The target was an FAD-binding FR-type domain-containing protein from Synergistota.

Target sequence: MTNCNCNAQEVNDYILPVVKNKKLAERLYWMTFEAPALAESVRAGHSIMVFPNHETDPLLGRPFAVADADAARGEISLCYVLVGRGTEMMSRVSAGAKLRVRGFLGKPCPDTDDELILAGGGVGAAALMMKKRERRERSSLYIGMPGRGYEGYAEEILSIHPDAKIFADDGSFGEGDSMFKVLPRPLGEGVQAWCCGPGGFLEAMRCHYVDTPRRLYYLLDKRMACGYGGCMGCVIETANGLKRVCVDQSLFRADEVNIHDN

Starting minibinder sequence: SDIFDEIEKLFEKLIKKNSINFFIQELLEASQEELEEIQEQYKIDGDPKEYKELLKMLLEDVMDFMAEEDEEAYKELEKIKNKIR

This is the structural model for those sequences.
Amino acid sequence: MTNCNCNAQEVNDYILPVVKNKKLAERLYWMTFEAPALAESVRAGHSIMVFPNHETDPLLGRPFAVADADAARGEISLCYVLVGRGTEMMSRVSAGAKLRVRGFLGKPCPDTDDELILAGGGVGAAALMMKKRERRERSSLYIGMPGRGYEGYAEEILSIHPDAKIFADDGSFGEGDSMFKVLPRPLGEGVQAWCCGPGGFLEAMRCHYVDTPRRLYYLLDKRMACGYGGCMGCVIETANGLKRVCVDQSLFRADEVNIHDN
Amino acid sequence: SDIFDEIEKLFEKLIKKNSINFFIQELLEASQEELEEIQEQYKIDGDPKEYKELLKMLLEDVMDFMAEEDEEAYKELEKIKNKIR
């Protein structure tokens, strides 16, 4: 969808077996595909397009950031919210069934020698979790969620990243009700913070790290860029001009972008 | 204004209202994508009865989530859904 006019790497269609489609919360699911080739090449910042219906082609694909990759098992996973016909059809898919998948969309997040603080929540935390896998010992993962009813999501994250810090807004489990009470500040030399979430969360991160604004980065995806207005082709305004999120860049320094809804 | 425009404006309002809630934001953004699909299918040669059912289903999904999160949003969604006949 967003890849037709860019210098992106090769994008292919695959027919992939679903090996797990697990309900984590009332409207939250974790889907895992058998995909050995994709599991070896996926990077943080990549998304895939999932097509919920093989037999009739009226449905557009649904994009999802890749939330986990296990190269040894040849598996990739995503997290999705159940709303509308497309994801409802996805929620009915049994293990063993096959779906058409297109990937990868987007560009991988850049490498860095810096230590990473990875902060976010919801399904937008997918790239953060992928980056945690790439940077196991030189990164810390902080994930927020509502609390009661989301224990299954916390369990899934912790099964993959046992040192992740989970924050339940209602205080029912995890490390407390707000990551802002424990996120280290200021960001030291050789430390960056990467974050993904709704605009209010991103603004709170900016305020939290006001003393080191050049060390805070936003992970943005197609939907976030479109939600910030003016996006014909997923374009966002930056200090260095207009950028296409899914093609040009997915990681943006917080002091170089305007994320306010106007 | 048409019903698609009304739903879109309400979704945008709710996204702004819930600017720190990860899952409400994800739900509403996914709902915007579903709304766009329904609208595109209708433009191509959609059966008016079918797209109205799809819109009702979408609104009901959002309403089910909002029932315990934002009662005002639930009522606004229900009002729009009731216009779809």

All the structures and binding outcomes here were predicted by computation, and none was measured.

We began by making two changes to the binder, F23N and E72D, and the pair was predicted to bind far worse. The binder's F23, on helix 2, had nestled among the target's L28, G122, M145, P146, Y150 and Y153, while E72, on helix 4, had no consistent partner. The variant could not be placed reliably on the target. Putting a small polar amide where an aromatic ring had filled a hydrophobic pocket was the likelier cause, though the changes were not separated. We kept the starting design.

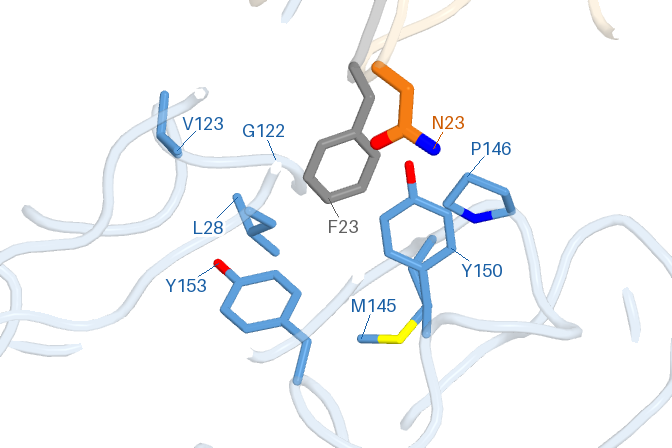
F23N is overlaid on the earlier pose near the target's L28, P146 and Y150, with the old side chain gray, the new one orange and target residues blue. The close-ups each come from a single predicted structure, whose polar contacts are dashed; only those that persist from model to model count as bonds in the text.

Next came E37M on helix 2 and L54N on helix 3, which together came out far ahead in the prediction. E37 had formed a salt bridge with the target's R62, whereas methionine lay against the target's L60, R62 and A225. Position 54 only grazed the target's R85, before and after. Elsewhere, the binder's Q41 gained a hydrogen bond to the backbone of the target's L60. An uncharged side chain may have suited this partly nonpolar patch, but neither change could take the credit alone. Both were carried forward.

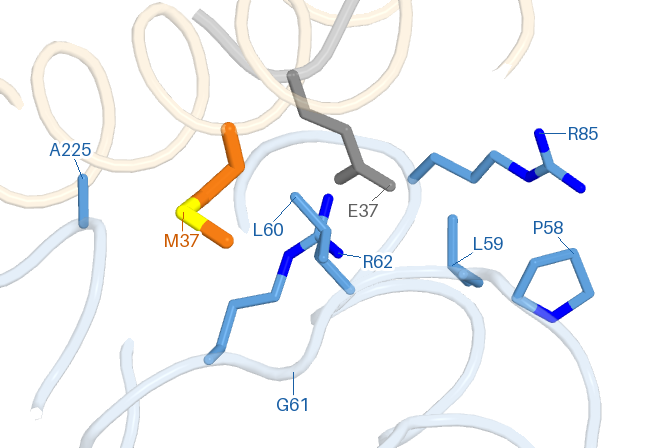
E37M is shown with the target's L60, R62 and A225.

With A30I and V62K, the binder was predicted to bind much more weakly. Its A30 had rested on the target's V81, and its V62 had just brushed the target's V83. Afterward there was no trustworthy arrangement to inspect. Isoleucine may have been too bulky, or lysine may have disturbed the binder's own hydrophobic packing. We dropped both.

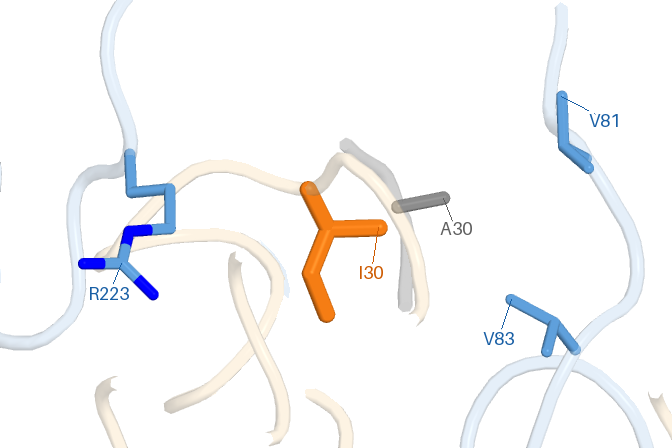
A30I is overlaid on the earlier pose beside the target's V81, V83 and R223.

Two changes on helix 3, E50W and M57F, were predicted to boost binding. Position 50 traded a salt bridge with the target's R85 for a hydrogen bond to the target's D57. At binder position 57, phenylalanine kept methionine's contacts with the target's G84 and R85 and also reached E88. The broad ring perhaps covered that surface better, although contacts shifted along helix 2 as well, and the two changes were never tried apart. Both joined the best design so far.

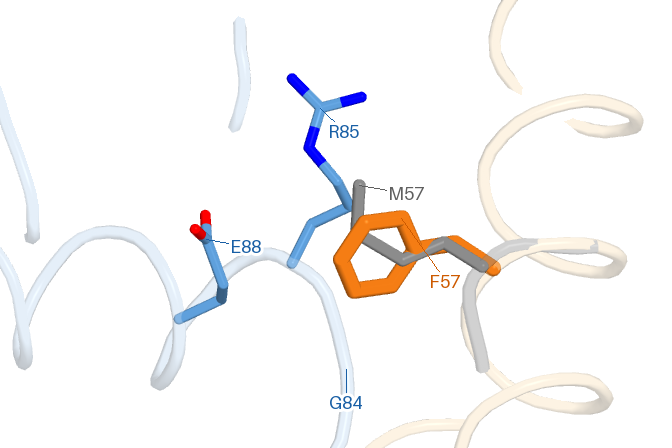
M57F is shown with the target's G84, R85 and E88.

Then S31A, alone on helix 2, outperformed that design in silico. Serine and alanine both merely skimmed the target's V83, so direct contact explained little. Nearby, however, the binder's F22 shifted from the target's P198 to G200, its Q25 hydrogen-bonded to that glycine's backbone, and its E29 met P198. Alanine favors helices more than serine does, and it may have helped this stretch settle. We kept it.

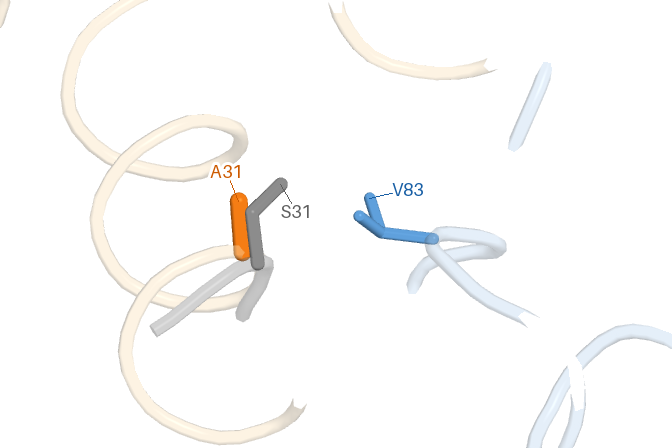
S31A is shown beside the target's V83.

The following step combined E33D and M37T, and predicted binding held about level. The binder's E33 had hardly reached the target's R223, while aspartate formed a salt bridge with it. Threonine preserved methionine's contacts with the target's L60 and R62. Notice that the added charge pair brought no clear net gain. Neither change was adopted.

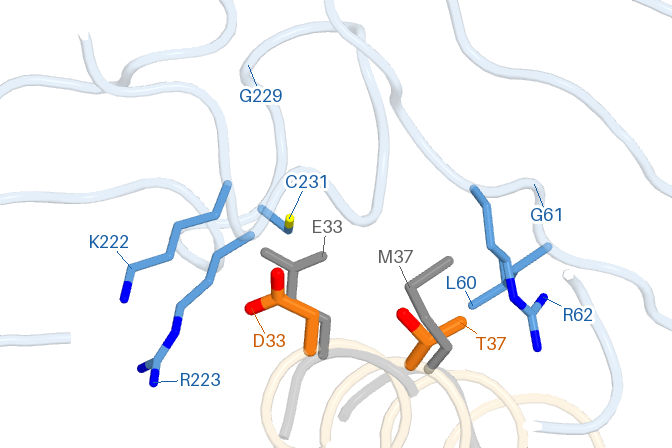
M37T and E33D are shown with the target's L60, R62 and R223.

E36I, also on helix 2, made little difference to the prediction. Neither side chain engaged the target consistently, which probably explained the tolerance. The binder's E26 lost a hydrogen bond to the backbone of the target's G124, at no evident cost. We retained E36.

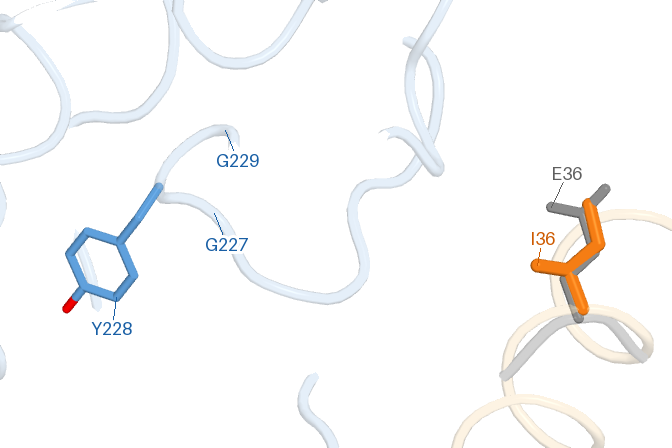
E36I is shown with the target's G227, Y228 and G229.

Further along that helix, Q41E was predicted to bind about as well as the best design so far. Glutamine had lain along the target's P58, L59 and L60. Glutamate kept L60, hydrogen-bonded to its backbone and paired with the target's R62. The new polar contacts may simply have offset the lost packing, and Q41 stayed.

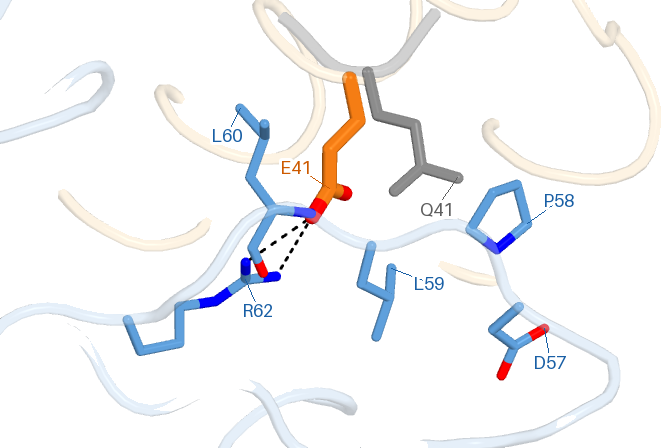
Q41E is shown with the target's P58, L59, L60 and R62.

We then tried E33Q with F57H, and the prediction was roughly a tie. Glutamine leaned on the target's R223 and hydrogen-bonded to its backbone, where glutamate had made only glancing contact. Histidine, like phenylalanine, covered the target's G84 and R85, but it met E88 through a hydrogen bond. One flat ring seemed able to stand in for another. Neither change went forward.

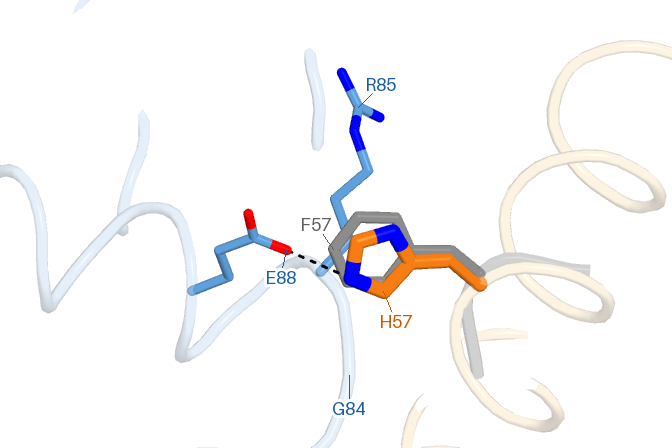
F57H is shown beside the target's G84, R85 and E88.

E34D, on helix 2, was predicted to diminish binding sharply. Glutamate had formed a salt bridge with the target's R62 while resting against G84, and with aspartate no dependable bound structure emerged. Here the charge stayed the same and the side chain lost just one methylene group, which suggested that reach and geometry were essential at this spot. We kept E34.

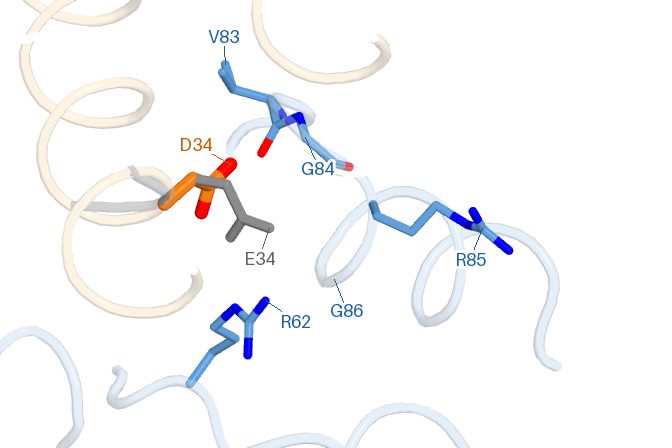
E34D is overlaid on the earlier pose near the target's R62, G84 and G86.

The pairing of E36L and F65N came out behind in the prediction. Leucine reached the target's R223 and A225, where glutamate had found no regular partner. On helix 3, F65 had covered the target's R27 and V83, while asparagine hydrogen-bonded to R27 but gave up V83. Losing that hydrophobic cover may have outweighed the additions, though leucine could also have contributed. Both were set aside.

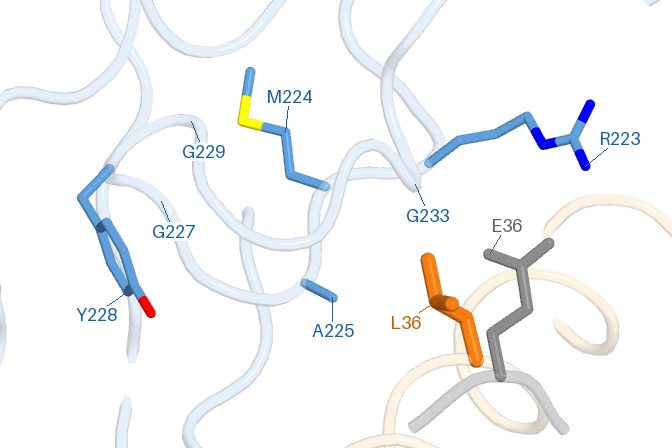
E36L is shown with the target's R223, M224 and A225.

When E36L was paired with E29Y instead, the design underperformed badly in silico. This time leucine made no lasting contact. The binder's E29 had sat on the target's P198 and hydrogen-bonded to the backbone of G199. Tyrosine kept P198 and reached the target's R223, but lost that bond. The binder also shifted, and its F22 and Q25 let go of the target's G200. The large ring may have fitted this loop poorly, though it was not tested alone. We kept neither change.

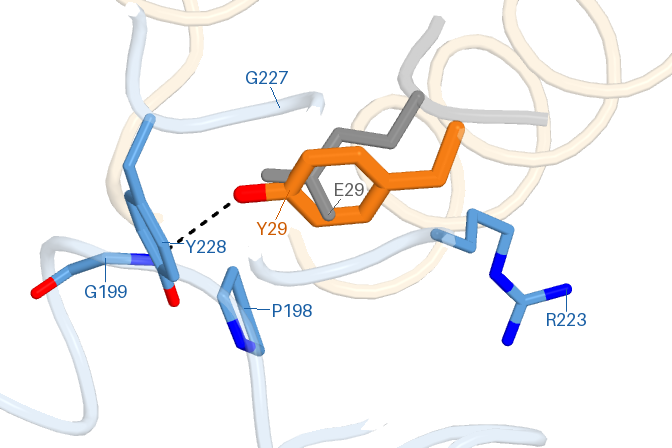
E29Y is shown with the target's P198, G199 and R223.

F57H, now by itself, left predicted binding essentially unchanged. Histidine again lay on the target's G84 and R85 and replaced packing against E88 with a hydrogen bond. That supported the idea that either ring could serve, and F57 remained.

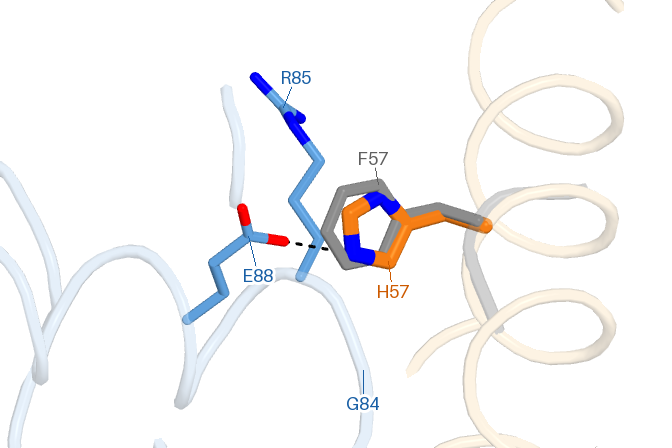
F57H is shown with the target's G84, R85 and E88.

Back on helix 2, M37N came out about even in the prediction. Asparagine maintained the contacts with the target's L60 and R62 and added a hydrogen bond to the arginine. Together with the threonine variant, this suggested that the site did not specifically need methionine's long hydrophobic chain. M37 stayed.

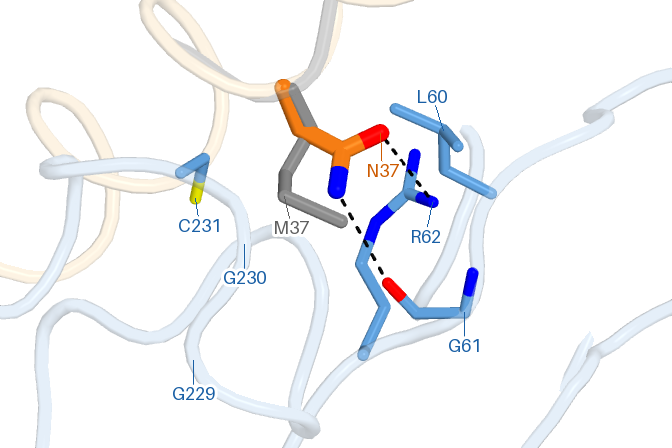
M37N is shown with the target's L60, G61 and R62.

So the best design overall carried S31A, E37M, E50W, L54N and M57F. Its interface was modelled with confidence, and it was predicted to bind far more tightly than the starting design.

Final sequence: SDIFDEIEKLFEKLIKKNSINFFIQELLEAAQEELEMIQEQYKIDGDPKWYKENLKFLLEDVMDFMAEEDEEAYKELEKIKNKIR

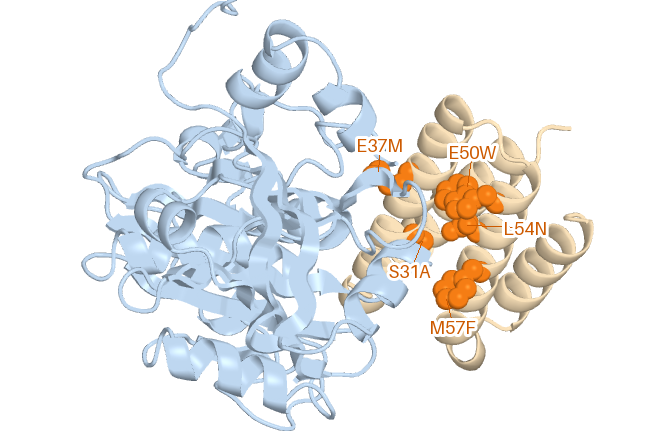
The whole final complex is shown with the target pale blue, the binder pale orange and the side chains that differ from the start as orange spheres.

What, then, did this target want from a binder? On helix 2, the predictions favored a design with aromatic F22 against the target's G200 and F201, aromatic F23 against its P146 and Y150, and hydrophobic L27 on its V81 and V83. The binder's polar Q25, E26 and E29 hydrogen-bonded to the target's backbone, and small alanines occupied positions 30 and 31. Position 34 called for glutamate, apparently to reach the target's R62, while position 37 accepted each uncharged side chain tried. On helix 3, the favored arrangement put a flat ring at 57, acidic D61 and D64 beside the target's R27, and F65 over the target's R27 and V83.

The predictions argued against shortening the binder's E34. Less certainly, since those changes came in pairs, they also discouraged removing the rings at 23 and 65, adding bulk at 29 or 30, and placing leucine at 36 or lysine at 62. An extra salt bridge or hydrogen bond was no guarantee of better predicted binding.